Designing a minibinder against a peptidase M15A domain

The target was a protein containing a peptidase M15A C-terminal domain, and the chain used here may represent just one domain of it.

Target sequence: MAMLSAHFSESEFACKHCGELPAYGISSALLTGLERLRARLGRPINITSGYRCPVHNAAVGGVSNSQHVAGTAADIYVDGVSTRELARICKQIFDGVGTYVSQGFVHVDMRAGGSVPGYYLWEG

Starting binder, 65 residues long: EEELDFSDLSPEQERLFNQAMREMADEMMRQNPGVKSEQDGFELVAALFPDPNELWREWLRRKRA

A model of the two together, with the target as the first chain:
Amino acid sequence: MAMLSAHFSESEFACKHCGELPAYGISSALLTGLERLRARLGRPINITSGYRCPVHNAAVGGVSNSQHVAGTAADIYVDGVSTRELARICKQIFDGVGTYVSQGFVHVDMRAGGSVPGYYLWEG
Amino acid sequence: EEELDFSDLSPEQERLFNQAMREMADEMMRQNPGVKSEQDGFELVAALFPDPNELWREWLRRKRA
Repeated sequence: MAMLSAHFSESEFACKHCGELPAYGISSALLTGLERLRARLGRPINITSGYRCPVHNAAVGGVSNSQHVAGTAADIYVDGVSTRELARICKQIFDGVGTYVSQGFVHVDMRAGGSVPGYYLWEG
Repeated sequence: EEELDFSDLSPEQERLFNQAMREMADEMMRQNPGVKSEQDGFELVAALFPDPNELWREWLRRKRA
């Protein structure tokens, strides 16, 4: 299993439909943020969506400059942590945080390299 | 107020900003029928307004119109 960081593997971020990672790689800022989140929670982070290849992104109606296409985003949940609490903590780490309570996940992204935590927020 | 400090949002400011994001995402999805999910609607808004205060000011302008 190829590891991108201490606790996160390549397979966890691969596009769900093509199985690939982007040639430009997964953002190091995203990986650093996820490692910090994991350390703070003391719990494994489940990634439901990482990289979206352009073909898959277009097929689901995604925008061409999606953070998932850029390799800077992940949709996550953590067993034993409510979606709202996860989002609250993510807002201290990630530049973009989208909270999807009814679907049970949080979108996190490093659209500005981690320089402006909590800068872009939404609730789905 | 036409500028928000995202490092120190009050609960009311956060609620209003979430309302602005949702309303703008709904509008962008209407204008862009290829965007099929709510998540990608929010992504489109963020792409069109890289500075969230530009989005905030645009939403305020529309509310006043």

The target's site combined strand residues, including D75, Y100, F105 and the run from Y120 to E123, with loop residues such as R52, G62 and V63, and the helical K91. The binder met it with its first two helices, the start of its third, and nearby loops. All structures and binding effects described here were computed rather than measured, and they may be mistaken. Each variant carried one substitution in the binder and was compared with the incumbent, the best design up to that point.

The series began with F49->Y, in the loop after the binder's second helix, where the phenylalanine made a backbone hydrogen bond to target Y120. When this substitution was introduced, predicted binding improved, and the variant became the incumbent. Y49 kept the backbone bond, and binder F42 gained packing against target Y100. The added hydroxyl had no evident partner on the target, so the benefit may have come indirectly, through a shift in how the binder sat.

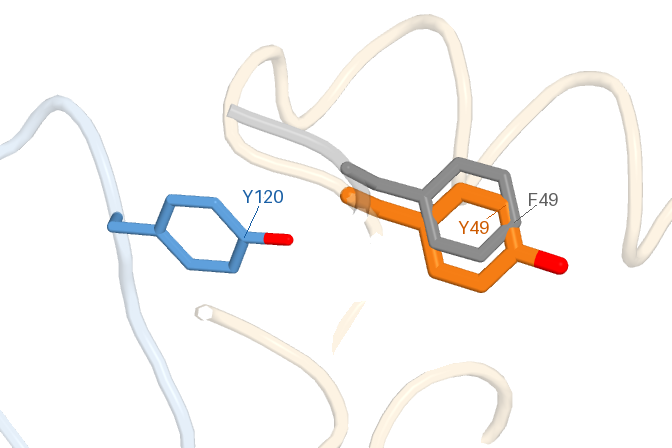
F49->Y beside target Y120, with the old side chain in gray, the new one in orange and target residues in blue. In every panel, a dashed line is a polar contact in that particular model; the discussion ignores those that don't recur across predictions.

The binder was next altered by F42->V in its second helix, where the phenylalanine lay against target Y100, W122, E123 and G124. Its predicted grip was thereby greatly loosened, and F42 stayed. No reliable bound arrangement emerged. Valine is hydrophobic but short and branched, and it probably could not cover the surface that the ring had spanned.

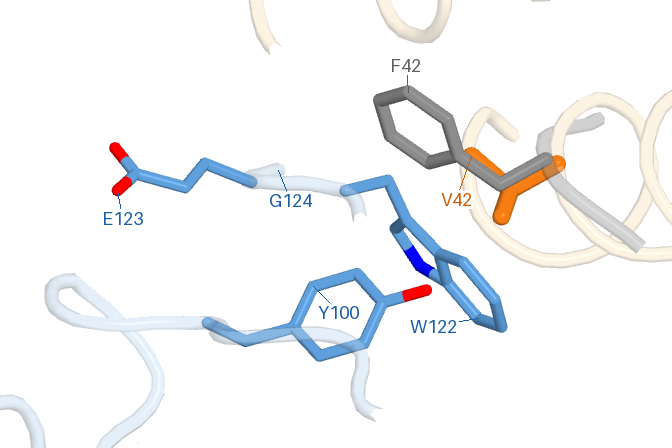
F42->V overlaid on the incumbent's pose, with target Y100, W122, E123 and G124.

In the same helix, L44->W replaced a leucine that rested on target V63. The substitution seemed to enhance computed affinity and was carried forward. The tryptophan packed on both G62 and V63 and hydrogen-bonded to the backbone of G61. Glycines leave their backbone exposed, which plausibly suited a broad ring with an NH donor.

The surrounding contacts shifted too. Binder K36 gained a backbone-to-backbone hydrogen bond with target V60, and binder A47 settled against V63. Binder E43 traded a salt bridge to R52 for a hydrogen bond to H107, while binder D40 lost its packing on G61.

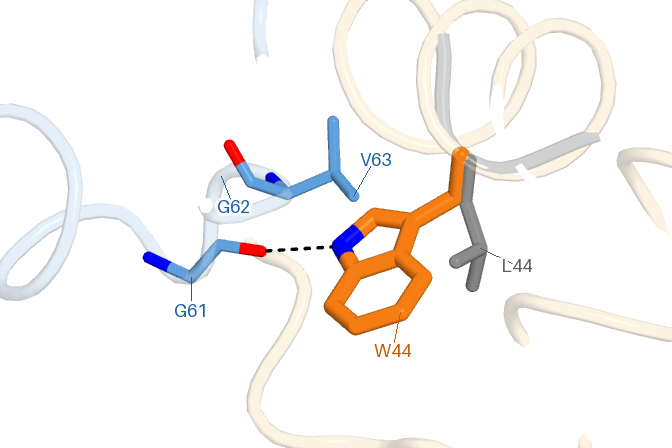
L44->W with target G61, G62 and V63.

The next variant carried E43->K, at a second-helix glutamate that hydrogen-bonded to target S66 and H107. The predicted verdict was strongly destabilizing for binding, and the glutamate was retained. The complex could not be modelled with confidence. Lysine cannot accept hydrogen bonds as a carboxylate does, and its positive charge may also have been unwelcome near target R52.

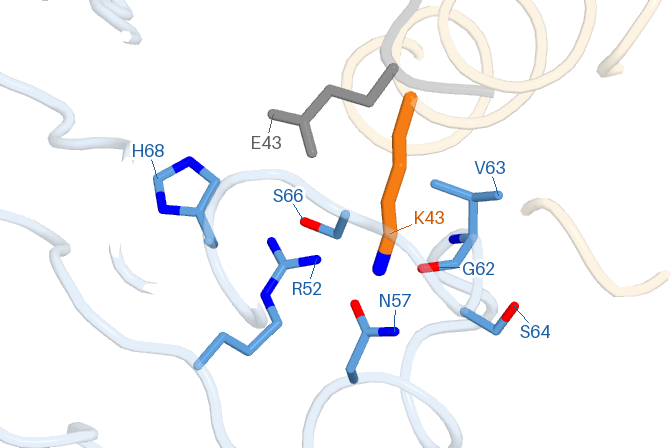
E43->K overlaid on the incumbent's pose, with target residues including R52, S66 and H68.

P52->Q changed a proline at the start of the binder's third helix, which nestled against target Y119 and Y120. What we saw in the prediction was far looser binding, so the incumbent stood. The variant found no convincing placement. Proline stacks well on aromatic rings and restrains the backbone, and a flexible, polar glutamine probably gave up both advantages.

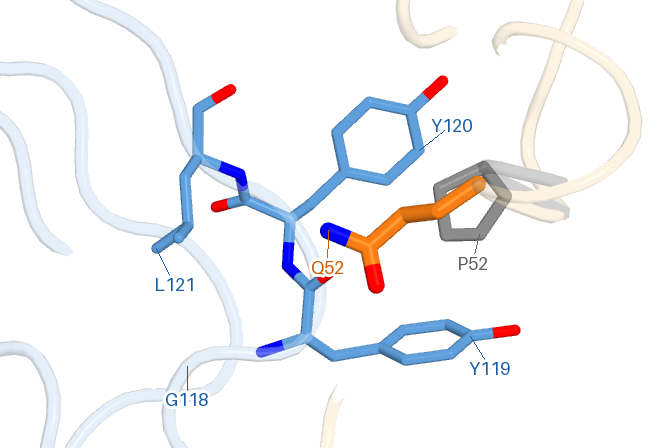
P52->Q overlaid on the incumbent's pose, with target G118, Y119, Y120 and L121.

In the first helix, N18->E replaced an asparagine that by then simply packed against target E123. With this substitution applied, computed binding was sharply reduced, and it was dropped. The model gave no dependable complex to inspect, but repulsion was a likely cause, since a neutral amide next to a target glutamate had become another negative charge.

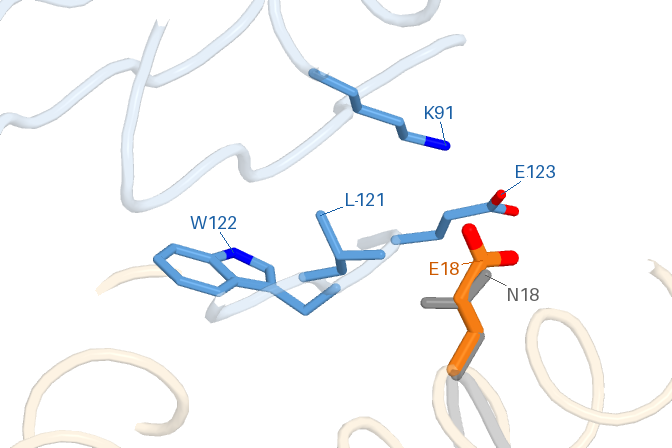
N18->E overlaid on the incumbent's pose, with target K91, L121, W122 and E123.

D40->Y concerned a second-helix aspartate that formed a salt bridge with target R52 and lay against G62. When it was introduced into the incumbent, predicted binding was severely weakened, and D40 remained. The binder's position became uncertain. Tyrosine offered no negative charge to the arginine, and its ring may have been too bulky so close to the target's loop.

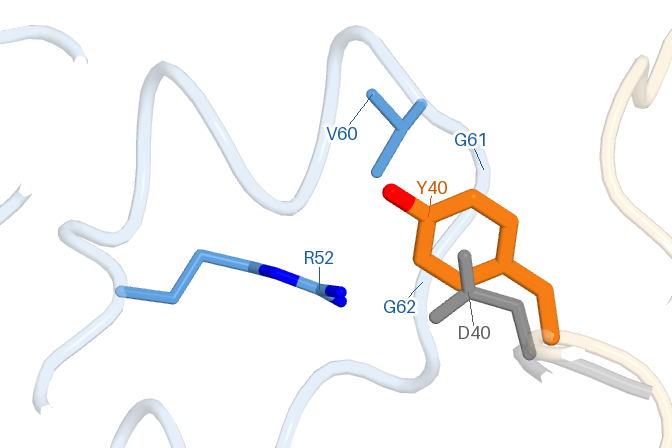
D40->Y overlaid on the incumbent's pose, with target R52, V60, G61 and G62.

The binder was then altered by A47->N, further along the second helix, where the alanine's methyl group touched target V63. Its modelled hold was thereby much loosened, and the variant was set aside. Yet the asparagine still packed on V63, and it added packing and a hydrogen bond with N65. These contacts did not explain the result. The cost may have lain in partly burying an amide, or in asparagine's weaker preference for helices.

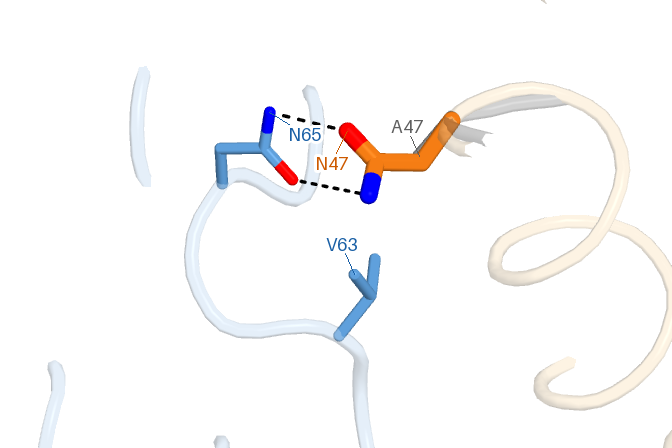
A47->N with target V63 and N65.

F42->Y returned to the second-helix ring that contacted target Y100, W122, E123 and G124. It seemed to leave predicted affinity about intact, and the incumbent kept its place. The tyrosine packed on W122 and G124 and hydrogen-bonded to the backbone of E123, but no longer packed on Y100. Binder F6 and E38 lost their packing on target Y119 and G124, respectively, and binder E43 lost its bond to S66 and came near the like-charged D75. Keeping an aromatic ring apparently preserved the main interaction, with the new bond perhaps offsetting those losses.

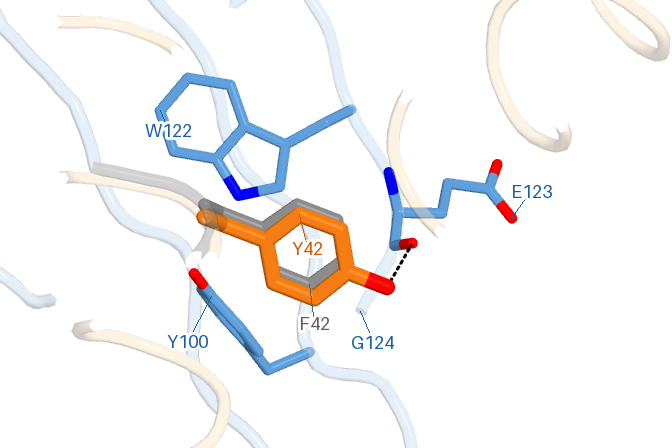
F42->Y with target Y100, W122, E123 and G124.

Another variant carried F42->L, replacing that same phenylalanine against target Y100 and the stretch from W122 to G124. The computed verdict was heavily destabilizing, so phenylalanine was kept. No trustworthy binding geometry was found. Set beside valine and tyrosine, leucine suggested that hydrophobicity alone was insufficient and that this spot needed a broad, flat ring.

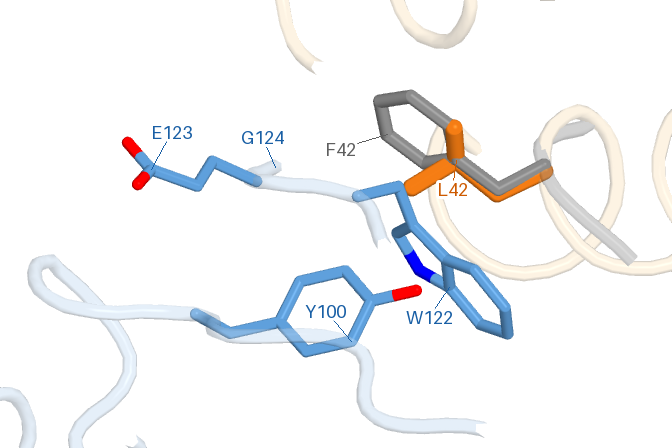
F42->L overlaid on the incumbent's pose, with target Y100, W122, E123 and G124.

L9->Y lay in the loop before the binder's first helix, where the leucine only grazed target L121. What the prediction showed was looser binding, and the substitution was not adopted. The tyrosine did pack on L121, while binder E43 lost its hydrogen bond to target H107. The larger ring may have nudged the binder out of position, although the contacts gave no firm explanation.

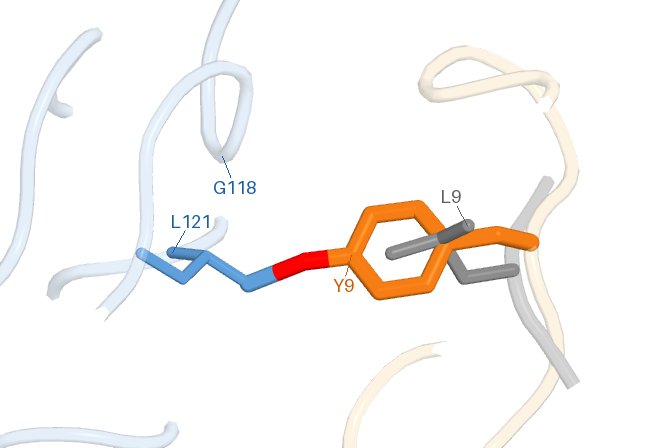
L9->Y with target G118 and L121.

Near the start of the second helix, E38->L replaced a glutamate that leaned on target G124. With it applied, binding was predicted to be enhanced, and this variant became the incumbent. Leucine kept the packing on G124, and binder E43 again lost its bond to H107, so that bond was apparently dispensable. No new contact accounted for the gain. Possibly it helped to remove a negative charge near target E123 and the chain's end, and to bury a nonpolar side chain instead.

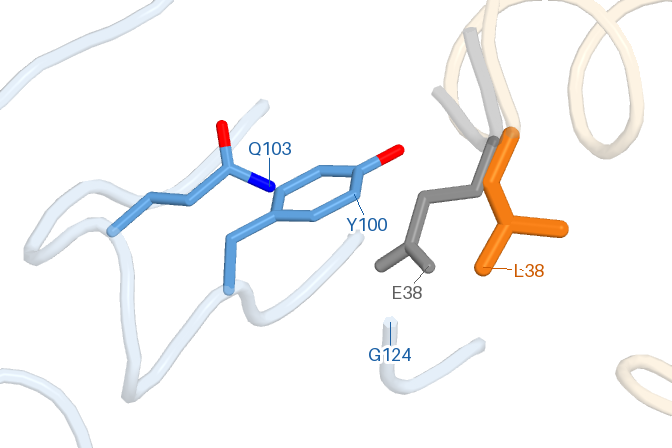
E38->L with target Y100, Q103 and G124.

E14->G changed a first-helix glutamate that formed a salt bridge with target K91 but also sat near the like-charged E123. When it was introduced, computed binding was greatly weakened, and E14 was retained. The prediction did not settle on a credible complex. Any relief from repulsion was probably outweighed by the lost salt bridge, by glycine's tendency to destabilize helices, or by both.

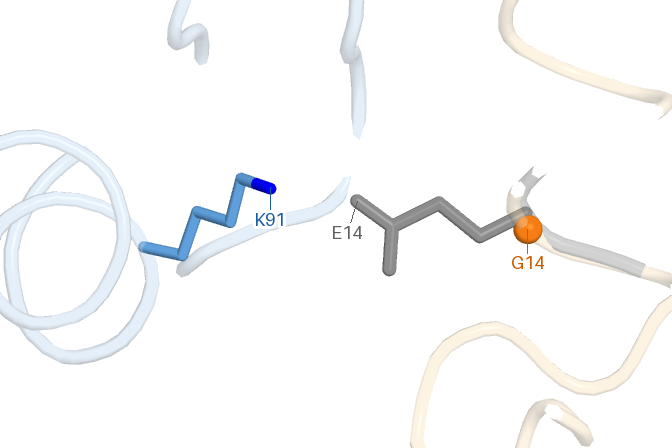
E14->G overlaid on the incumbent's pose, with target K91.

The binder was also altered by D40->R, at the second-helix aspartate that paired with target R52 and touched G62. Its predicted grip was thereby drastically loosened, and the aspartate stayed. No well-defined bound state resulted. An arginine facing R52 would be expected to turn attraction into repulsion. Like tyrosine, it was also larger than aspartate, so charge and size could not be separated as causes.

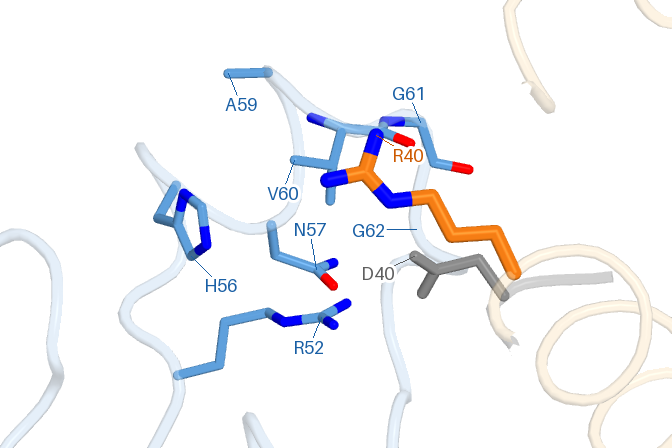
D40->R overlaid on the incumbent's pose, with target residues including R52, G61 and G62.

F42->A trimmed the second-helix ring lying on target Y100, W122, E123 and G124 to a methyl group. This seemed to diminish modelled affinity severely, and it was discarded. The binder could not be placed reliably. Alanine presumably left most of that surface uncovered, in keeping with the need for a ring suggested by valine, leucine and tyrosine.

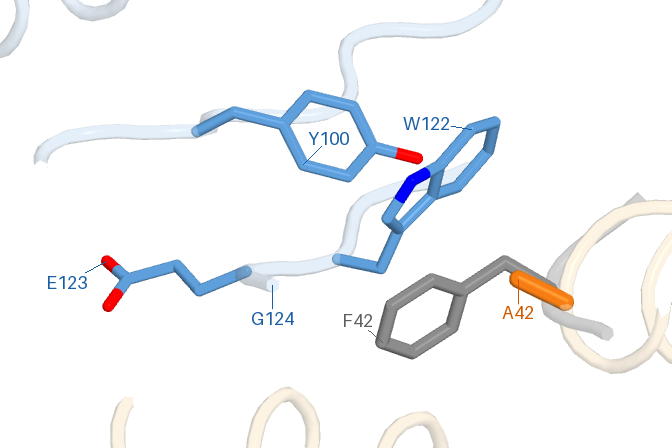
F42->A overlaid on the incumbent's pose, with target Y100, W122, E123 and G124.

A further variant carried V35->N, in the loop before the second helix, where the valine just brushed target V60 and G61. The predicted verdict was strongly destabilizing for binding, and the incumbent was unchanged. There was no assured model of the complex, and such light contacts hardly explained so large an effect. Valine may have supported the binder's own loop, including the neighbouring K36 that bonded to the target's backbone.

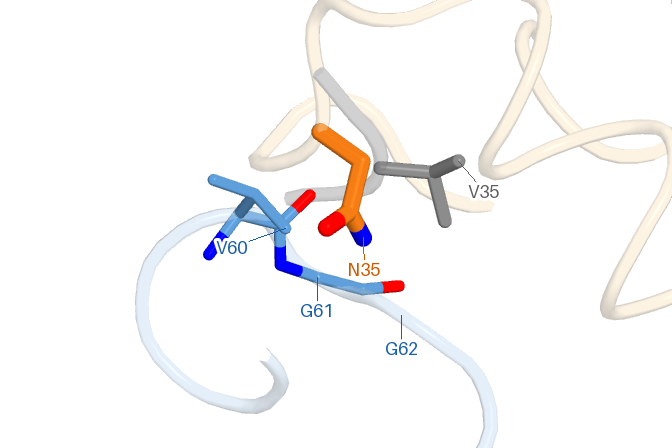
V35->N overlaid on the incumbent's pose, with target V60, G61 and G62.

The best design overall carried F49->Y, L44->W and E38->L. It was predicted to bind far better than the starting design, with a confidently modelled interface.

Final binder sequence: EEELDFSDLSPEQERLFNQAMREMADEMMRQNPGVKSLQDGFEWVAALYPDPNELWREWLRRKRA

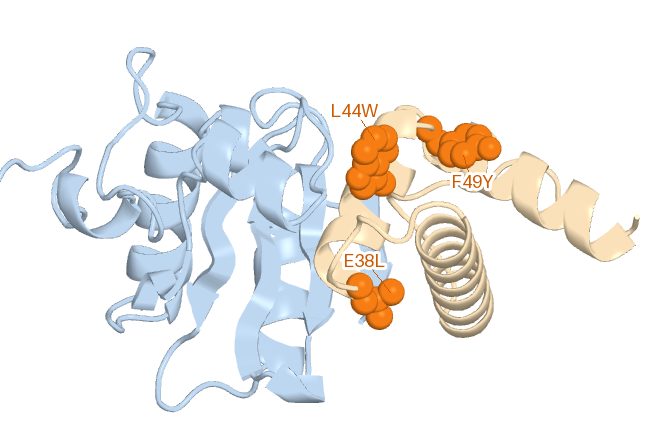
The whole final complex, with the target in pale blue, the binder in pale orange and the side chains that differ from the start as orange spheres.

Taken together, the predictions favored a binder that held the target's aromatic patch and its glycine-rich loop at once. For the patch, they favored an aromatic ring at binder position 42 against target W122, and proline at 52 against Y119 and Y120. Tyrosine was preferred to phenylalanine at 49, and leucine to glutamate at 38. Along the loop, they favored tryptophan at 44, a small alanine at 47 and valine at 35. The preferred polar pairings were binder E14 with target K91, D40 with R52, E43 with S66, and a neutral N18 beside E123. Binder M21, Q39, A46 and D51 also contacted the target but were never varied.

The predictions argued against aliphatic side chains at binder position 42, positive charge at 40 or 43, negative charge at 18 and glycine at 14. They also disfavored tyrosine at 9 or 40 and polar amides at 35, 47 or 52. At 9 and 47, added contacts came with weaker predicted binding, so a side chain's fit to its surroundings appeared to matter more than how much of the target it touched.